# A nanobody interface on a betaproteobacterial carrier domain

The surface this nanobody covers is a largely hydrophobic patch of helices and loops, bordered by serines and acidic side chains. It belongs to a carrier domain-containing protein from Betaproteobacteria. All structures here are computer models, and every outcome is predicted by scoring them, with nothing measured.

Target sequence: MKNLAKQIIDEAIDEINADQDASGQIDKSSDTPLLSASSNVDSLALVRLLIAVERLVEEKTGKSVVVVDESAFESEQSPFTTVGALERHIETLLA

Starting nanobody: QVQLQESGGGLVQAGGSLRLSCAASGNPYALDTMGWYRQAPGKEREFVAAIIWEDRTFYADSVKGRFTISRDNAKNTVYLQMNSLKPEDTAVYYCASLFKLYWGQGTQVTVSS

Modelled complex:
Amino acid sequence: MKNLAKQIIDEAIDEINADQDASGQIDKSSDTPLLSASSNVDSLALVRLLIAVERLVEEKTGKSVVVVDESAFESEQSPFTTVGALERHIETLLA
Amino acid sequence: QVQLQESGGGLVQAGGSLRLSCAASGNPYALDTMGWYRQAPGKEREFVAAIIWEDRTFYADSVKGRFTISRDNAKNTVYLQMNSLKPEDTAVYYCASLFKLYWGQGTQVTVSS
């Protein structure tokens, strides 16, 4: 049984990938880079992904959750660097 | 890729005001996640203000009520209005995009007493 955070992120990735060509496809593995210099995910796709995650959290849980909070700006390491980092961040927000 | 260019820094007396500008190019969505940071001599770079999609804004406690971040999408520019400036605000101010992935070169702000 997949946890809810993983399920939400996988659905968000599917939604973004539906609008991307082959070179822009986001892989669902935990170590896939998102927000990094080595990522093939462009800035539009990243923003759309984060917006989709916020929407899907609300749809599936009824909770209005802020995925981008002050930690995105004040912490040394962004919670959006990889798919796995994003999953952990969402798990924390849903706990 | 995103290119960021700051402007508007300078020398100002305590109690005065300055407006910094950060022009973005290379990506039409660069303005969706913009922030200002500053670094005083001998100190680590610190967060000042950010603006993201839907005009959601964030401010460091040290600047709340004195600084205002805003965005002009037609000019691809983000502004930092700095009022009631203090000598402690003296620093190089950097703009950043995509949660600190891209940085400008910085602009010096010096507040004299």

Residues are numbered sequentially along each chain, without an antibody numbering scheme. In the starting model, the binder's CDR1 lies against target Ser43 and Leu44, CDR2 spans target residues from Val47 to Phe73, and CDR3 reaches target Leu35 and Phe80. Binder framework residues Tyr37 and Phe47 also meet target Phe73. Substitutions are always in the binder, and each variant is built on and compared with the current lead, initially the starting design.

## The hydrophobic patch under CDR2 and CDR3

Tyr59Lys in CDR2 with Phe99Met in CDR3 weakens predicted binding. Binder Tyr59 only grazes target Glu70, whereas Phe99 sits among target Leu35, Leu50, Val68, Ala72, Phe73 and Phe80. A flexible methionine may fill that hollow less well than a ring, but the variant has no reliable pose, and the lysine could also contribute.

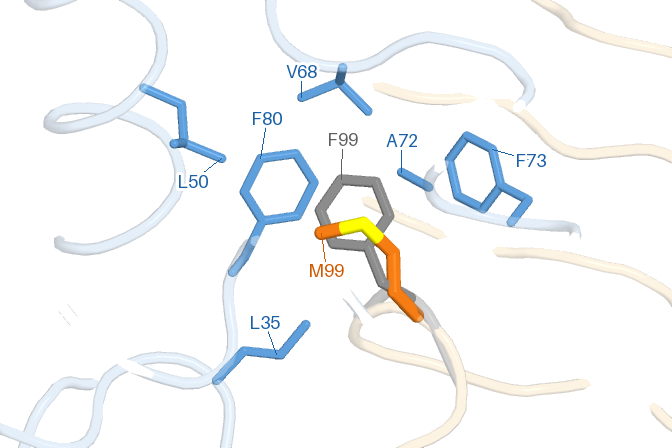
Phe99Met, with the old side chain in gray, the new one in orange, and target residues including Leu35, Phe73 and Phe80 in blue. These views use one predicted model apiece and draw its polar contacts as dashes; some don't hold up in repeat predictions, and the text doesn't count them.

Trp53Val and Arg56Asn, both in CDR2, give a variant that is far inferior by the score. In the current lead, Trp53 covers target Val47, Leu50, Ile51 and Val68, and Arg56 forms a salt bridge with target Glu54. The variant cannot be placed with confidence. Valine offers much less hydrophobic surface and asparagine has no charge, so either loss could be responsible.

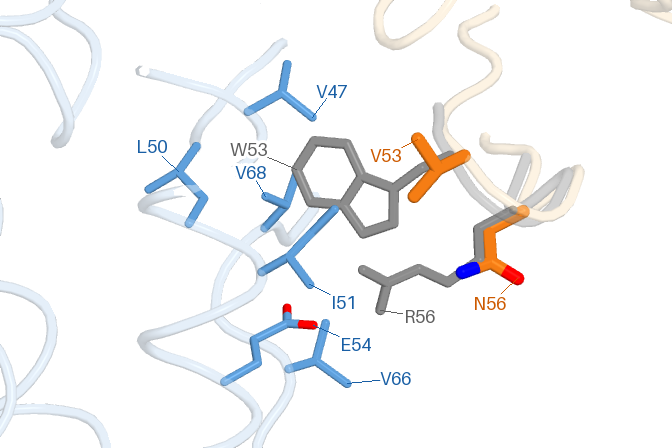
Trp53Val and Arg56Asn laid onto the earlier design's pose, near target Val47, Leu50, Ile51 and Glu54.

With Asn27Ser in CDR1 and Ile52Tyr in CDR2, predicted binding is weaker. Binder Asn27 hydrogen-bonds to target Ser43, which the shorter serine hardly reaches. Tyr52 keeps the isoleucine's contacts with target Val68 and Phe73 and adds a hydrogen bond to the backbone of that valine. The lost CDR1 bond or the tyrosine's bulk may outweigh this addition.

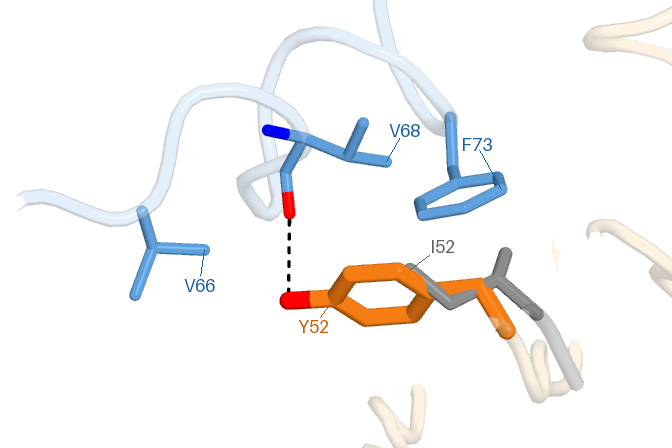
Ile52Tyr beside target Val66, Val68 and Phe73.

Asn27Tyr with Ile52Leu, at the same positions, is inferior by the score. No dependable pose shows what becomes of the bond to target Ser43 or the packing on target Val68 and Phe73. Tyrosine may be too large to replace the asparagine, and leucine branches differently from isoleucine, but their effects cannot be separated.

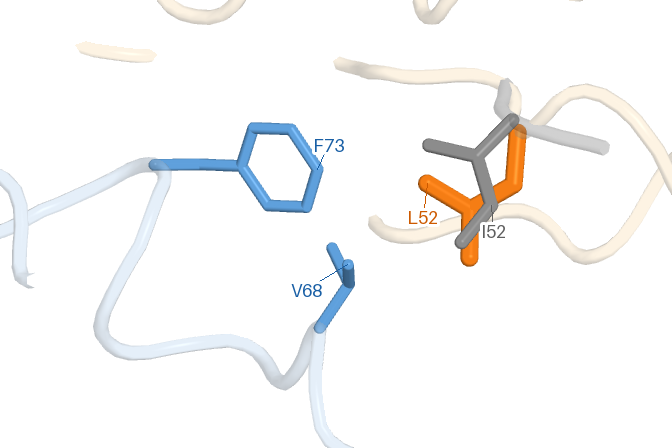
Ile52Leu with target Val68 and Phe73.

## The edge around target Leu35 and Ser43

Tyr29Phe in CDR1 and Leu98Gly in CDR3 leave predicted binding about the same. Phe29 rests on target Leu44 as the tyrosine does, suggesting that the hydroxyl matters little. Gly98 gives up the leucine's packing against target Ser43 and only brushes target Leu35, with no evident net cost. The starting design remains the current lead.

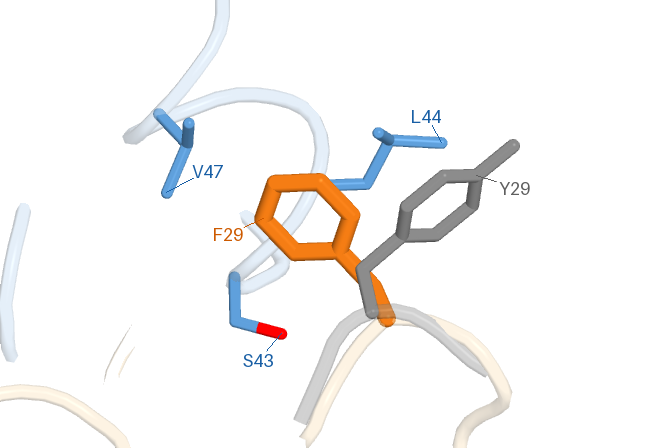
Tyr29Phe next to target Ser43, Leu44 and Val47.

Ala50Gly in CDR2 plus Leu101Phe in CDR3 is roughly level with the current lead by the score. Removing the alanine's methyl group leaves little contact with target Phe73. Phe101 stays on target Leu35 but trades target Ser36 for Ser43, while binder Phe99 loses touch with target Phe80. The contacts shift without a predicted benefit, and neither substitution is kept.

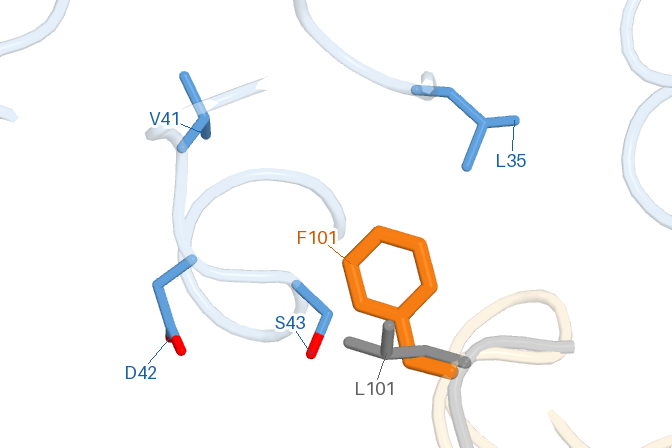
Leu101Phe, with the old binder laid onto the new pose, near target Leu35, Val41, Asp42 and Ser43.

Asn27Asp in CDR1 and Leu98Met in CDR3 strengthen predicted binding. Asp27 keeps the hydrogen bond to target Ser43, and its carboxylate may be a better acceptor than the amide. Met98 also stays against target Ser43, and its longer chain reaches target Leu46 in this model. Either could account for the gain, and both carry forward in the current lead.

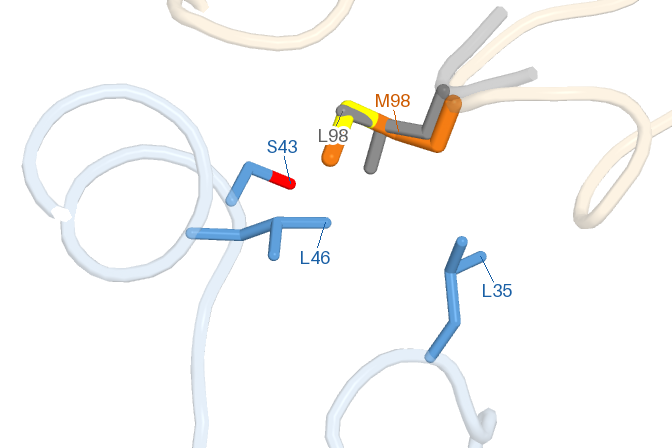
Leu98Met among target Leu35, Ser43 and Leu46.

## From target Val47 across to Phe73

Asp32Leu in CDR1 with Phe58Leu in CDR2 is superior by the score. Where Asp32 scarcely meets target Val47, Leu32 packs against it, plausibly a better match for a nonpolar surface. Leu58 keeps the ring's contacts with target Asp69, Glu70 and Phe73 but gives up target Val68.

Elsewhere, binder Phe47 gains target Glu70, binder Phe99 exchanges target Ala72 for Leu46, and binder Arg56 loses a hydrogen bond to the backbone of target Val68. The credit belongs to the pair of leucines, and this variant becomes the current lead.

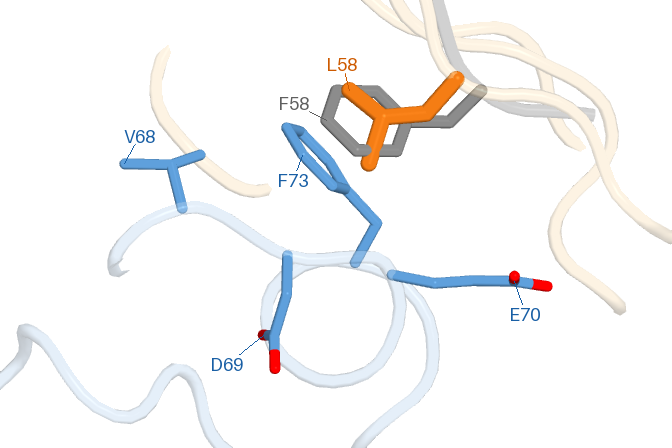
Phe58Leu alongside target Val68, Asp69, Glu70 and Phe73.

Combining Ile52Leu in CDR2 with Phe99Ile in CDR3 makes predicted binding weaker. Leu52 still touches target Val68 and Phe73. Ile99 retains target Leu35, Phe73 and Phe80 but no longer reaches Leu46, Leu50 or Val68, and binder Leu58 loses target Glu70. An underfilled hollow is the likeliest explanation, although a cost from Leu52 is not excluded.

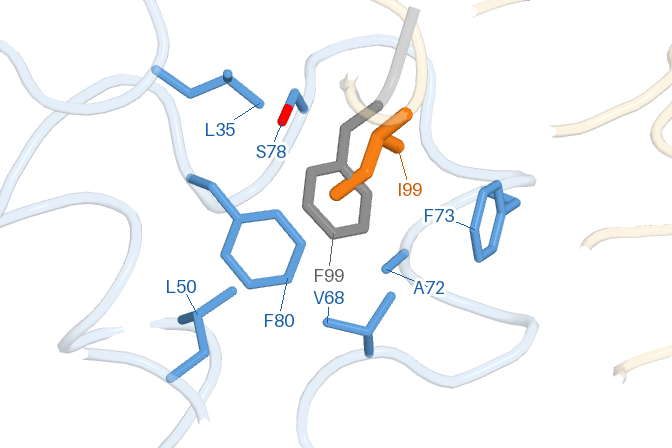
Phe99Ile surrounded by target residues including Leu35, Leu50, Val68, Phe73 and Phe80.

Arg56Tyr in CDR2 and Phe99Asn in CDR3 produce much weaker predicted binding. The new contacts are unknown because the pose is uncertain. Tyrosine cannot reproduce the salt bridge to target Glu54, and asparagine offers a small polar amide to the hydrophobic side chains that surround binder Phe99. Both are plausible costs.

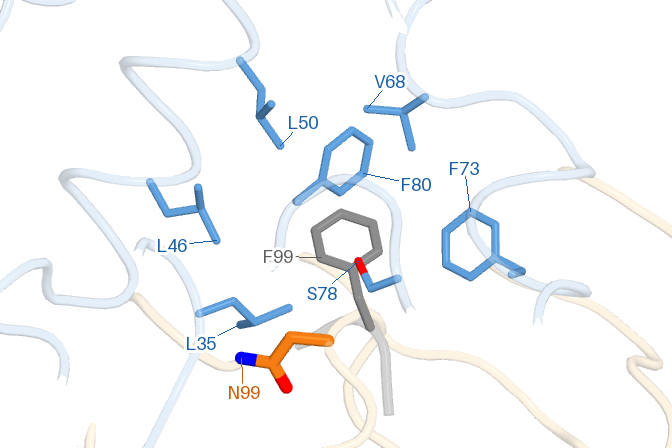
Phe99Asn laid onto the earlier design's pose, among target Leu35, Leu46, Leu50, Phe73 and Phe80.

## CDR1 and the flanks of the patch

Asp27Asn in CDR1 and Leu58Phe in CDR2, both returns to starting residues, make the design inferior by the score. Asn27 only skims target Ser43, without the aspartate's hydrogen bond. Phe58 regains target Val68, but both it and binder Phe47 lose target Glu70, and binder Phe99 swaps target Leu46 back for Ala72. This supports keeping Asp27 and Leu58 without showing which matters more.

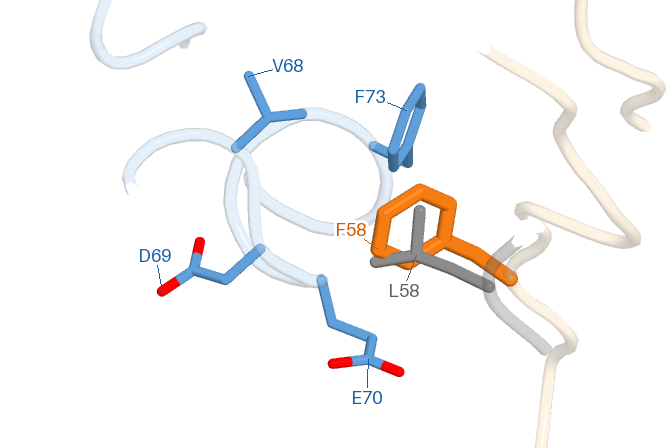
Leu58Phe facing target Val68, Asp69, Glu70 and Phe73.

For Tyr29Met with Leu32Ile, both in CDR1, predicted binding is weaker. Each keeps its partner, Met29 on target Leu44 and Ile32 on target Val47, while binder Phe99 loses target Leu46. The contacts do not clearly explain the result. A flat ring and the leucine's branching may simply fit this helix better.

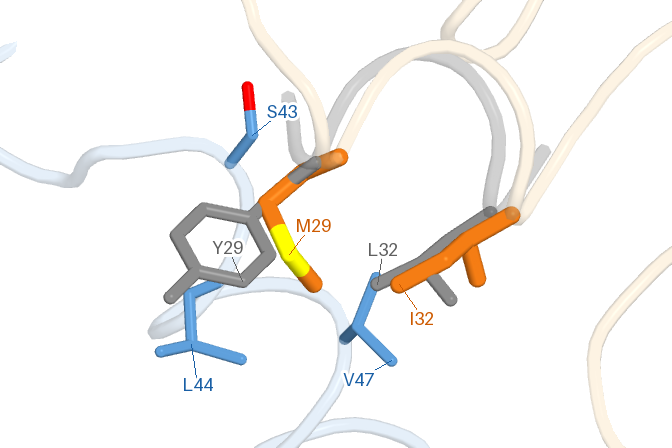
Tyr29Met and Leu32Ile by target Ser43, Leu44 and Val47.

The variant with Thr33Asp in CDR1 and Phe99Ile in CDR3 is far inferior by the score. Binder Thr33 makes only marginal contact with target Val47, and the variant yields no trustworthy pose. The drop is larger than when Ile99 is paired with Leu52, which suggests that a charge beside the hydrophobic patch adds to the cost of losing the ring.

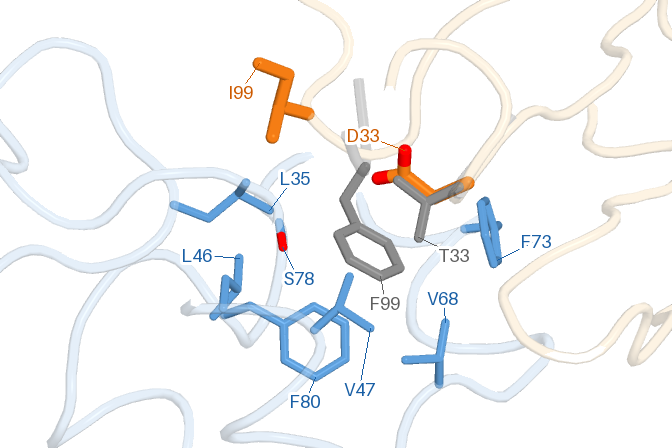
Phe99Ile and Thr33Asp with target Leu35, Leu46, Val47, Phe73 and Phe80.

Thr33Leu in CDR1 and Tyr59His in CDR2 leave predicted binding essentially unchanged. Leu33 packs against target Phe73, where the threonine only grazes target Val47, and His59 remains at the fringe of target Glu70. Binder Tyr29 gains target Ser43, but binder Ile52 and Phe99 lose target Phe73 and Leu46, respectively. Gains and losses may cancel, and the current lead stays.

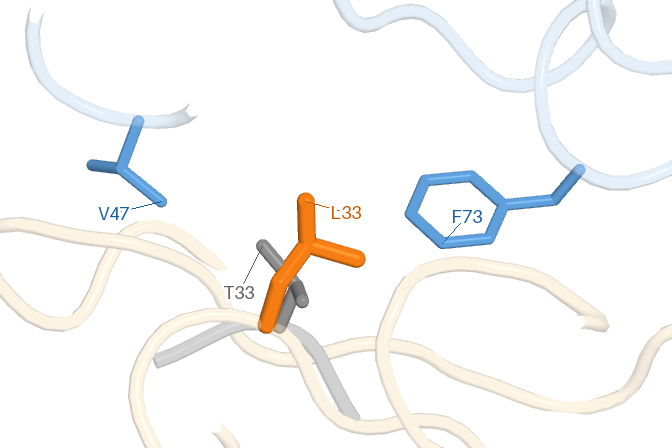
Thr33Leu near target Val47 and Phe73.

Asp27Asn and Tyr29His, both in CDR1, are together inferior by the score. Asparagine again fails to keep the hydrogen bond to target Ser43, which points toward aspartate as the better partner. His29 still lies on target Leu44, though its smaller, more polar ring may suit a leucine less well. Binder Phe99 also loses target Leu46, but that happens in the preceding variant without a net penalty.

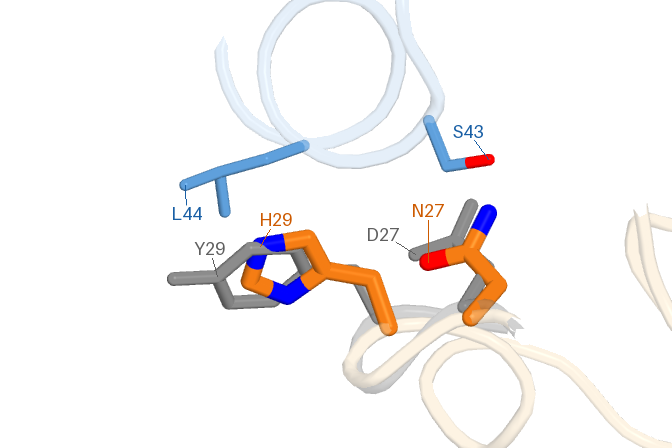
Tyr29His and Asp27Asn beside target Ser43 and Leu44.

With Leu32Asn in CDR1 and Met98Ala in CDR3, predicted binding is far weaker. Asn32 hardly touches target Val47, which the leucine packs against, and Ala98 trades the methionine's contact with target Ser43 for a faint one with target Leu35. Since glycine at binder position 98 is tolerated in an earlier variant, losing Leu32 may be the larger cost, although the backgrounds differ.

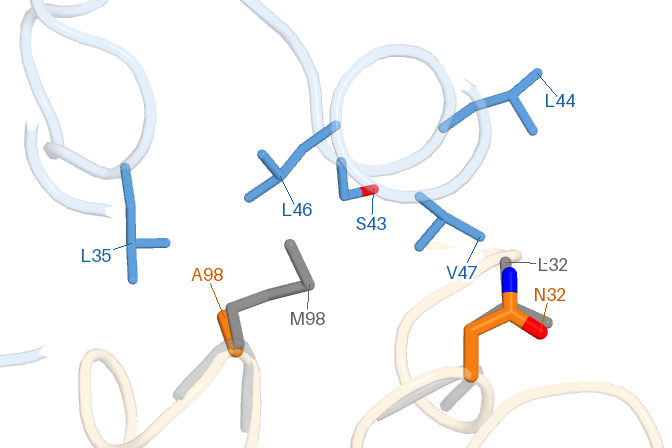
Met98Ala and Leu32Asn with target Leu35, Ser43, Leu44, Leu46 and Val47.

## The whole interface

The best design overall carries Asn27Asp, Asp32Leu, Phe58Leu and Leu98Met. Its predicted binding is far stronger than that of the starting design, and its interface is modelled with moderate confidence.

Final nanobody: QVQLQESGGGLVQAGGSLRLSCAASGDPYALLTMGWYRQAPGKEREFVAAIIWEDRTLYADSVKGRFTISRDNAKNTVYLQMNSLKPEDTAVYYCASMFKLYWGQGTQVTVSS

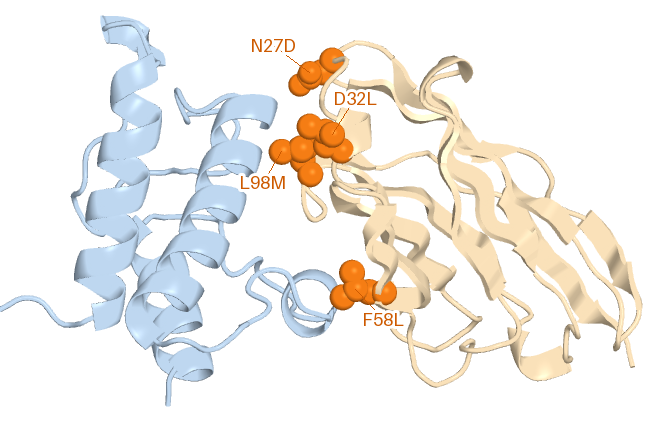
The final complex, with the target in pale blue, the binder in pale orange, and side chains that differ from the start as orange spheres.

The predictions favor large hydrophobic side chains over the middle of the patch: binder Phe99 in the hollow lined by target Leu35, Leu50, Phe73 and Phe80, and binder Trp53 across target Val47 and Ile51. Binder Tyr37, Phe47, Ile52 and Leu58 surround target Phe73. Along the helix bearing target Leu44 and Val47, the favored binder residues are tyrosine or possibly phenylalanine at 29 and leucine at 32.

At the polar border, they favor binder Asp27 hydrogen-bonded to target Ser43, with binder Met98 against the same serine, and binder Arg56 paired with target Glu54. Binder framework Asp61 sits near the like-charged target Glu70, a possible repulsion that remains untested. Binder positions 33, 50, 59 and 101 tolerate some change without a predicted gain.

Because the substitutions come in pairs, preferences at single positions are inferences. With that limit, the predictions argue against smaller or polar replacements for binder Phe99 and Trp53, removal of the charges at 27 and 56, reshaping Ile52, and placing a polar side chain at 32 or an acidic one at 33.